Mutations in a minibinder against a bacterial AraC/XylS-type domain

The target is a bacterial protein with an AraC/XylS-type helix-turn-helix domain, a fold known for binding DNA. The site is largely helical and mixes small, aromatic and polar side chains.

Target sequence: MLLSKSGDTLFNLADQEGRYGRIAAVLQEIHTNYSSTLNVADLANAANMSVSSFHTAFRNVTLESPIQYIKKVRLNKGRELICFQGKRVNEAADMVGYSSAAQFSREFKRQFNLAPKDAAHQAA

The starting binder, 71 residues long: MSLEEIAELLLEIVMKESDDDDPSEILQKVMRKFARIMMDDKDFDPEDDANVFEKFYKLIVKLLKKKAKKQ

Predicted starting complex, target first:
């Protein structure tokens, strides 16, 4: 490896590799476990980052806070369950980690501009 | 599209948009585009894999290192 500008560039990439590699691992954790309780402090700890640094890095990658990202993942999976797997609204809400079908439906409508029961009807 | 094809496509798009960005900024922008695809749950199905984000990240780092060596 050259010790010129190219070497400095690769060194900076390796330094950022650790940081963004840890964010990639957190994203994988979210997509694997979105239906479970996910604590932002625990995600930051798993990334070996302070909560403040974690929020900044996560938002730089996703343009979302960790909480908003998890919510959007859950709602998109809920739509898939309802529209493409034929699940009932209350079943989908439970499967994606909502304890309240009413809360799921309100947030679903906010996200998709369509209530879950209406989304199911359009897919049928 | 395979995950590698997605990585090459997104990298090409970001590099065209970001002519002077250093590799760490390019990596961030490419990861952002991928995360949004995965978050939106589109018909885009690169692979159902427990490691897809880490595999994608490693592919982008590999591609960026390859481009740096050619300069």
């Amino acid at each position: 490896m050259l010790l010129s500008k190219s070497g400095d560039t690769l060194f900076n990439l390796a330094d950022q590799e650790g940081r963004y590699g840890r964010i990639a691992a957190v994203l994988q954790e979210i997509h694997t476990n979105y239906s479970s309780t996910l604590n932002v402090a625990d995600l930051a700890n798993a990334a070996n980052m302070s909560v403040s640094s974690f929020h900044t890095a996560f938002r730089n990658v996703t343009l979302e806070s960790p909480i908003q990202y998890i919510k959007k993942v859950r709602l998109n999976k809920g739509r898939e369950l309802i529209c493409f797997q034929g699940k009932r609204v209350n079943e989908a809400a439970d499967m994606v980690g909502y304890s309240s079908a009413a809360q799921f439906s309100r947030e679903f409508k906010r996200q998709f501009n369509l209530a879950p029961k209406d989304a199911a009807h359009q897919a049928a | 599209m395979s995950l590698e094809e997605i990585a090459e496509l997104l990298l090409e798009i970001v590099m065209k948009e970001s002519d002077d960005d250093d590799p760490s900024e390019i990596l961030q922008k490419v990861m952002r585009k991928f995360a949004r695809i995965m978050m939106d749950d589109k018909d885009f199905d690169p692979e159902d894999d427990a490691n897809v984000f880490e595999k994608f990240y490693k592919l982008i780092v590999k591609l960026l290192k390859k481009k740096a060596k050619k300069q």

Every structure and binding outcome here comes from computation, and none has been measured. The binder meets the site with its second and third helices. Each step mutates the best design so far, the incumbent, and is compared with it.

When tyrosine 57 to glycine is introduced, the predicted complex is far weaker. Tyr57, in the binder's third helix, lies against target Glu17, Tyr20, Gly21 and Ala24 and hydrogen bonds to the Glu17 backbone. Glycine offers neither ring nor hydroxyl, and the variant has no reliable pose.

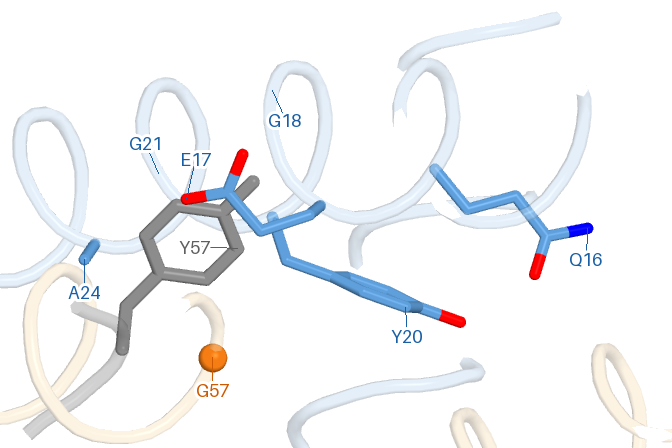
Tyrosine 57 to glycine near target Glu17, Tyr20, Gly21 and Ala24, with the old side chain gray, the new orange and target residues blue. Dashes in these pictures mark polar contacts in a single prediction; some don't hold up in repeat predictions, and the text doesn't count them.

Given tyrosine 57 to arginine, the variant is expected to fall far short of the incumbent. Its placement is uncertain. Arginine is long and can donate hydrogen bonds, but its flexible, charged chain probably covers target Gly21 and Ala24 less well than a flat ring.

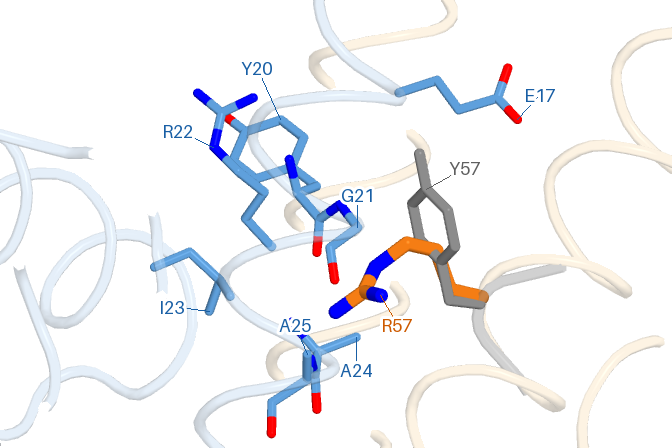
Tyrosine 57 to arginine, overlaid on the incumbent's pose, with target Glu17, Tyr20, Gly21 and Ala24.

The modelled interaction of the alanine 35 to glutamate variant loses much of the incumbent's strength. Ala35, in the binder's second helix, makes a backbone hydrogen bond to target Tyr69. No dependable complex emerges with glutamate, perhaps because a larger side chain crowds this close approach and buries a charge.

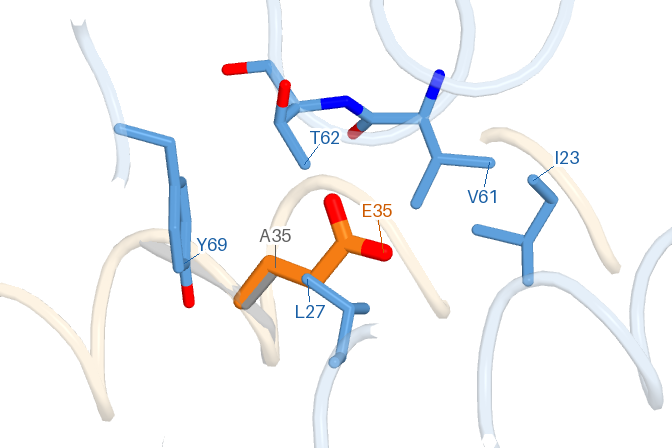
Alanine 35 to glutamate, overlaid on the incumbent's pose, with target Leu27, Val61 and Tyr69.

Once glutamate 54 is changed to serine, the binder is predicted to hold the target about as before. Glu54, early in the third helix, rests on target Ala25, whereas serine only grazes target Ala24. The glutamate apparently contributes little, and the incumbent stands.

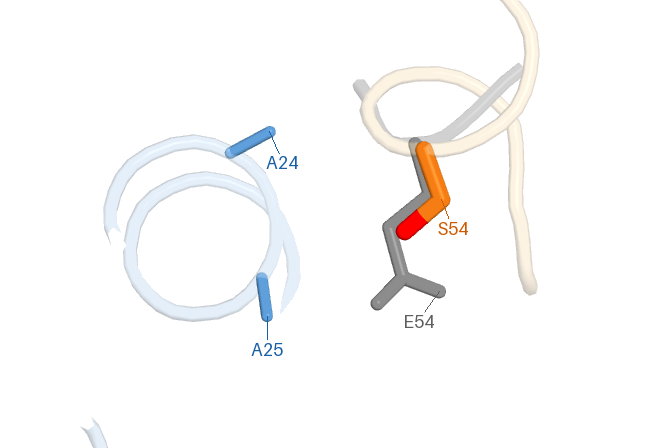
Glutamate 54 to serine beside target Ala24 and Ala25.

Next, tyrosine 57 to histidine: a large predicted regression from the incumbent. The pose is again unresolved. Histidine keeps an aromatic ring, but a smaller, more polar one, which suggests that the position needs tyrosine's breadth and its reach to the target Glu17 backbone.

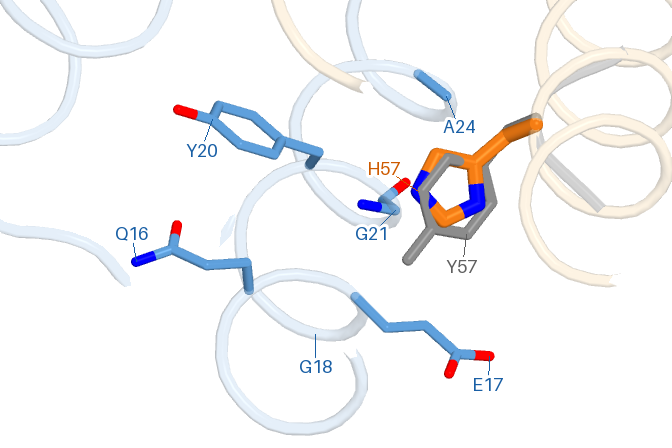
Tyrosine 57 to histidine, overlaid on the incumbent's pose, with target Glu17, Tyr20, Gly21 and Ala24.

With phenylalanine 53 to tyrosine, computed binding comes out weaker. Phe53, in the binder's third helix, nestles among target Ala24, Leu27, Gln28 and His31, and its backbone hydrogen bonds to that Gln28. The variant cannot be placed with confidence, but the added hydroxyl plausibly lacks room or a polar partner.

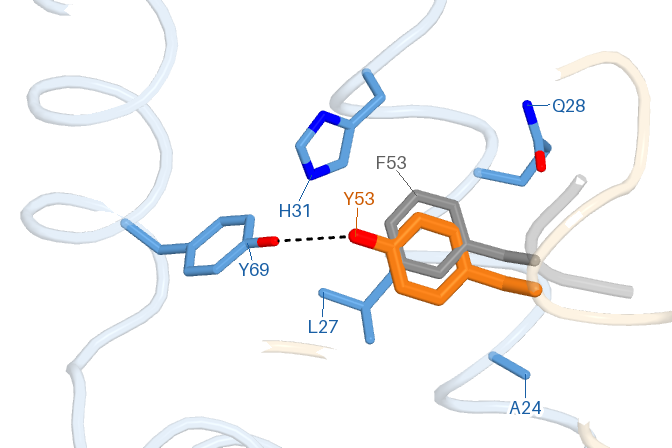
Phenylalanine 53 to tyrosine among target Ala24, Leu27, Gln28 and His31.

When methionine 31 to phenylalanine and phenylalanine 53 to asparagine are introduced together, the predicted complex is far weaker. Both original binder residues touch target Ala24, and the variant has no settled pose. Added bulk at 31 and a small polar group at 53 could each disturb that patch, and their effects cannot be separated.

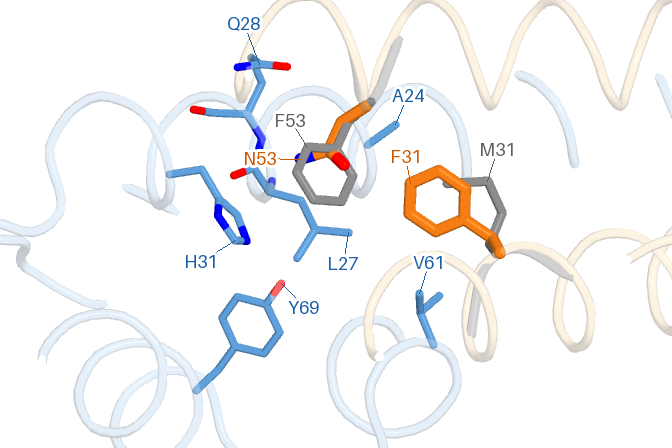
Methionine 31 to phenylalanine and phenylalanine 53 to asparagine, overlaid on the incumbent's pose, with target Ala24, Leu27, Gln28 and His31.

Given phenylalanine 53 to leucine, the variant is expected to fall short of the incumbent. Its binding arrangement is in doubt. Leucine remains hydrophobic, so the likely deficit is shape: a shorter, branched side chain may not span target Ala24 to His31 as the ring does.

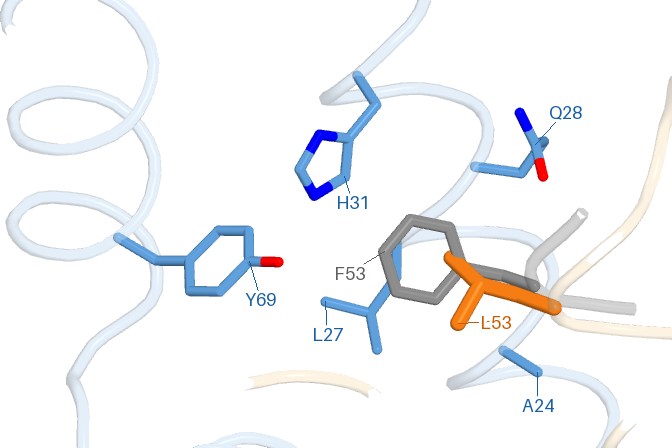
Phenylalanine 53 to leucine among target Ala24, Leu27, Gln28 and His31.

The modelled interaction of the variant with phenylalanine 53 to serine and alanine 68 to tryptophan loses strength. Serine removes the ring, while tryptophan adds bulk late in the third helix, where binder Ala68 meets target Leu10. No trustworthy pose results, and tryptophan's own effect remains unknown.

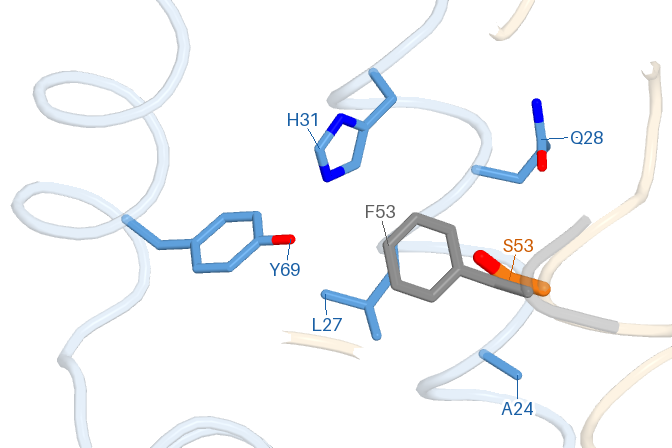
Phenylalanine 53 to serine among target Ala24, Leu27, Gln28 and His31.

Once alanine 35 is changed to methionine, the binder is predicted to hold the target more loosely. Its position on the target is unclear. Since an uncharged replacement also does worse than alanine, space near target Tyr69 seems limited, and glutamate's charge may explain its larger penalty.

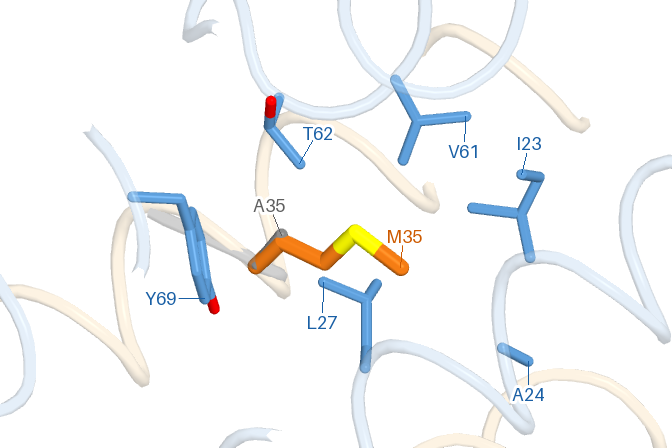
Alanine 35 to methionine, overlaid on the incumbent's pose, with target Leu27, Val61 and Tyr69.

Next, proline 23 to isoleucine with alanine 35 to methionine: a large predicted regression. Pro23, at the start of the binder's second helix, touches target Leu13, and the variant has no convincing pose. The drop exceeds that for methionine alone, suggesting that losing the proline adds a cost in this background.

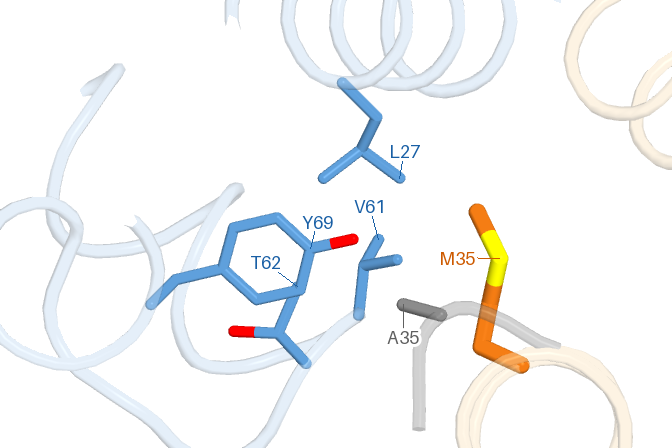
Alanine 35 to methionine near target Leu27, Val61, Thr62 and Tyr69.

With glutamate 54 to proline, computed binding comes out far stronger. The binder residue trades its contact with target Ala25 for packing against target Ala24 and Gln28, although the hydrogen bond from binder Ala35 to target Tyr69 disappears. Proline often suits a helix's first turn, and here it may steady the backbone beside binder Phe53 while adding a compact nonpolar surface. This variant becomes the incumbent.

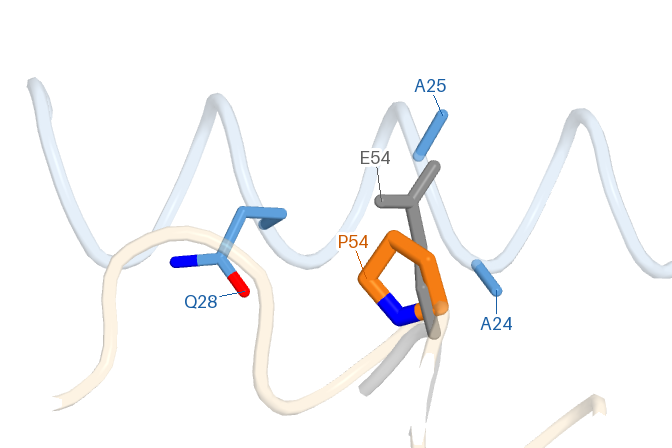
Glutamate 54 to proline beside target Ala24, Ala25 and Gln28.

When aspartate 21 to glutamate and phenylalanine 53 to methionine are introduced, the predicted complex is weaker. Binder position 21, in a loop, has no lasting target contact before or after. Methionine retains target Leu27, Gln28 and the backbone hydrogen bond but gives up Ala24 and His31. The pose shifts, separating binder Pro23 from target Leu13 and binder Ser24 from target Gln16, and breaking binder Tyr57's hydrogen bond. The missing ring is the likelier cause, though neither mutation is tested alone.

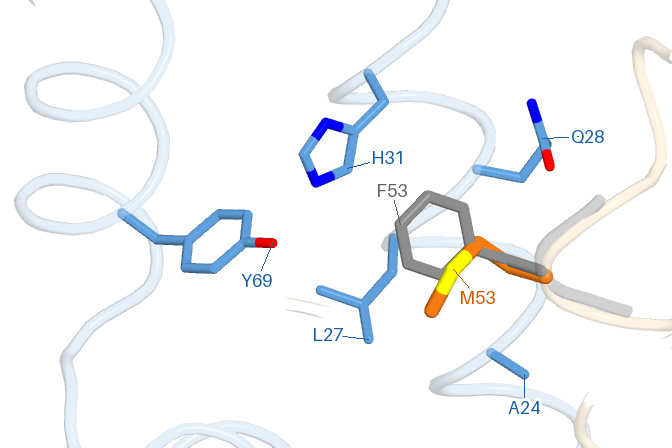
Phenylalanine 53 to methionine among target Ala24, Leu27, Gln28 and His31.

Given lysine 67 to arginine, the variant is expected to roughly equal the incumbent. Neither side chain engages the target steadily from this spot in the third helix, and the charge is conserved. The mutation is not kept.

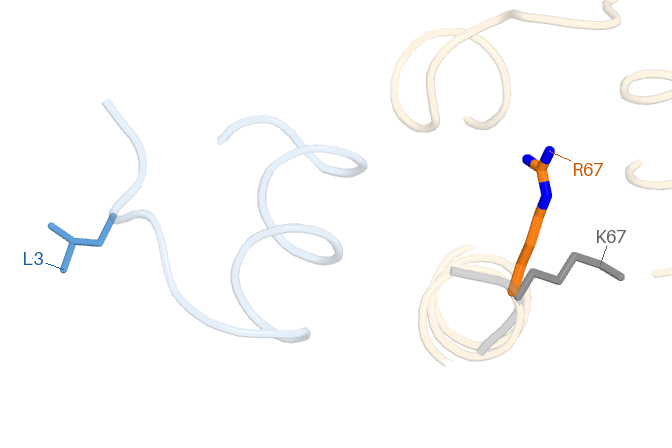
Lysine 67 to arginine, shown with target Leu3.

The modelled interaction of the proline 54 to isoleucine variant loses a great deal of strength. The packing on target Ala24 and Gln28 gives way to an uncertain pose. Hydrophobicity alone therefore seems insufficient, pointing to proline's compact shape or backbone restraint as its advantage.

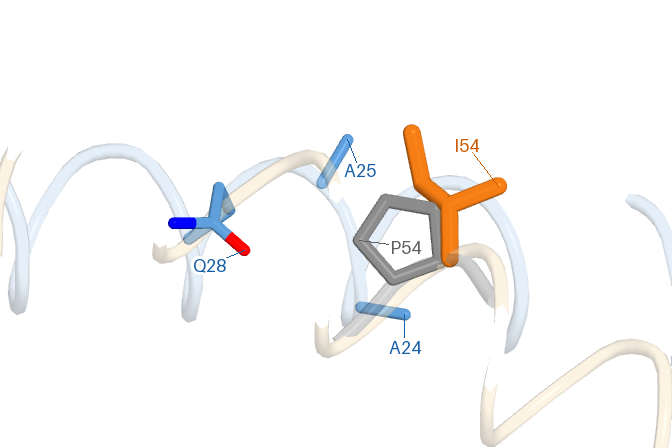
Proline 54 to isoleucine, overlaid on the incumbent's pose, with target Ala24, Ala25 and Gln28.

Once methionine 38 to valine and alanine 50 to proline are both made, the binder is predicted to hold the target more tightly. In the second helix, Val38 sits against target His31, which methionine only brushed. In the following loop, Pro50 just skims target Gln28, giving up alanine's backbone hydrogen bond. Binder Met39 gains packing on target His31 and Asn76 but loses its hydrogen bond to Asn76. Binder Pro23 reaches target Leu2, while binder Ser24 and Ala35 leave target Gln16 and Tyr69, respectively. Closer packing or a stiffer loop could explain the gain, so neither mutation takes sole credit. Both enter the incumbent.

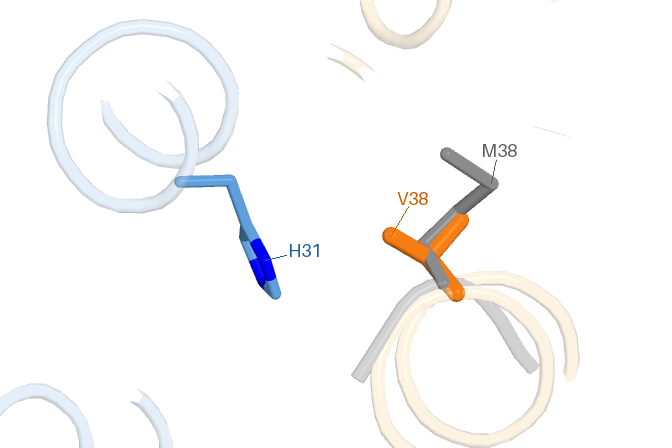
Methionine 38 to valine beside target His31.

Next, glutamine 28 to lysine: a large predicted regression. The binder's own Gln28, in the second helix, lies against target Tyr20 and Asn60 and hydrogen bonds to Tyr20. Lysine preserves the packing but not that bond, suggesting that the neutral amide matters. Binder Pro23 also leaves target Leu2, and a salt bridge from binder Lys42 to target Glu80 is lost.

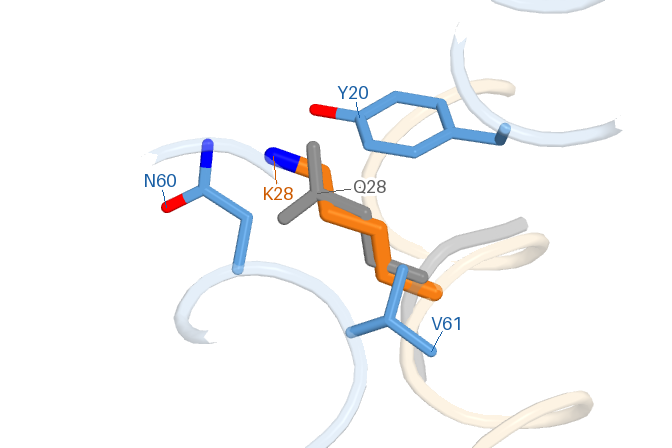
Glutamine 28 to lysine near target Tyr20, Asn60 and Val61.

With arginine 32 to glutamine and lysine 62 to arginine, computed binding comes out weaker. Arg32, in the binder's second helix, hydrogen bonds to the backbones of target Asn60 and Val61. Glutamine keeps the Asn60 bond and the packing on target Val61 and Leu63, but loses the Val61 bond. Binder Pro23 exchanges target Leu2 for Leu10, and binder Met39 sheds its packing on target His31 and Asn76 while regaining the Asn76 hydrogen bond. Binder position 62 has no stable target contact either way, so the shorter donor at 32 is the more probable cause, though it is not isolated.

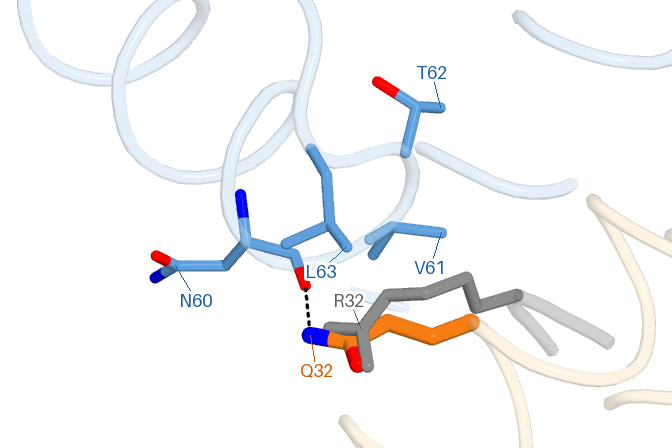
Arginine 32 to glutamine near target Asn60, Val61 and Leu63.

The best design overall carries glutamate 54 to proline, methionine 38 to valine and alanine 50 to proline. It is predicted to bind far better than the start, with a confidently modelled interface.

Final sequence: MSLEEIAELLLEIVMKESDDDDPSEILQKVMRKFARIVMDDKDFDPEDDPNVFPKFYKLIVKLLKKKAKKQ

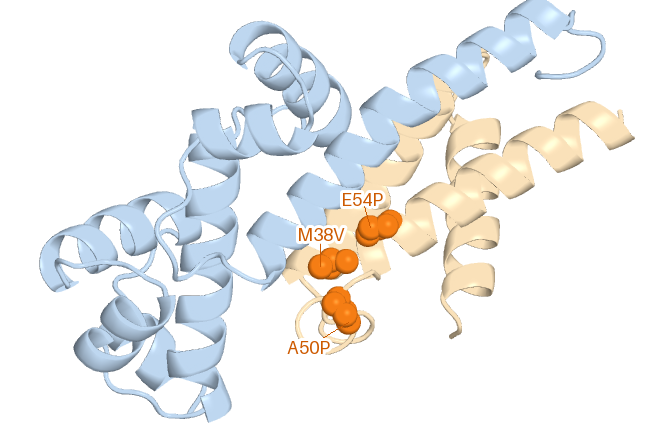
The whole final complex, with the target pale blue, the binder pale orange and side chains that differ from the start as orange spheres.

The predictions favor two aromatic anchors on the target helix running from Glu17 to His31: binder Tyr57, covering target Gly21 and bonding to the Glu17 backbone, and binder Phe53, spanning target Ala24 to His31. They favor proline at binder position 54 and, as a pair, Val38 and Pro50. On the second helix, they prefer a small residue at 35, an amide at 28 to bond with target Tyr20, and probably arginine at 32 to reach the target backbone at Asn60 and Val61.

Around this core, the final model has binder Pro23 and Met39 supplying nonpolar packing, and salt bridges from binder Lys42, Glu47 and Lys65 to target Glu80, Lys77 and Glu17, respectively. None of these binder residues is mutated on its own. The predictions argue against replacing either aromatic anchor, even conservatively, and against enlarging position 35, putting lysine at 28 or substituting isoleucine for the proline at 54.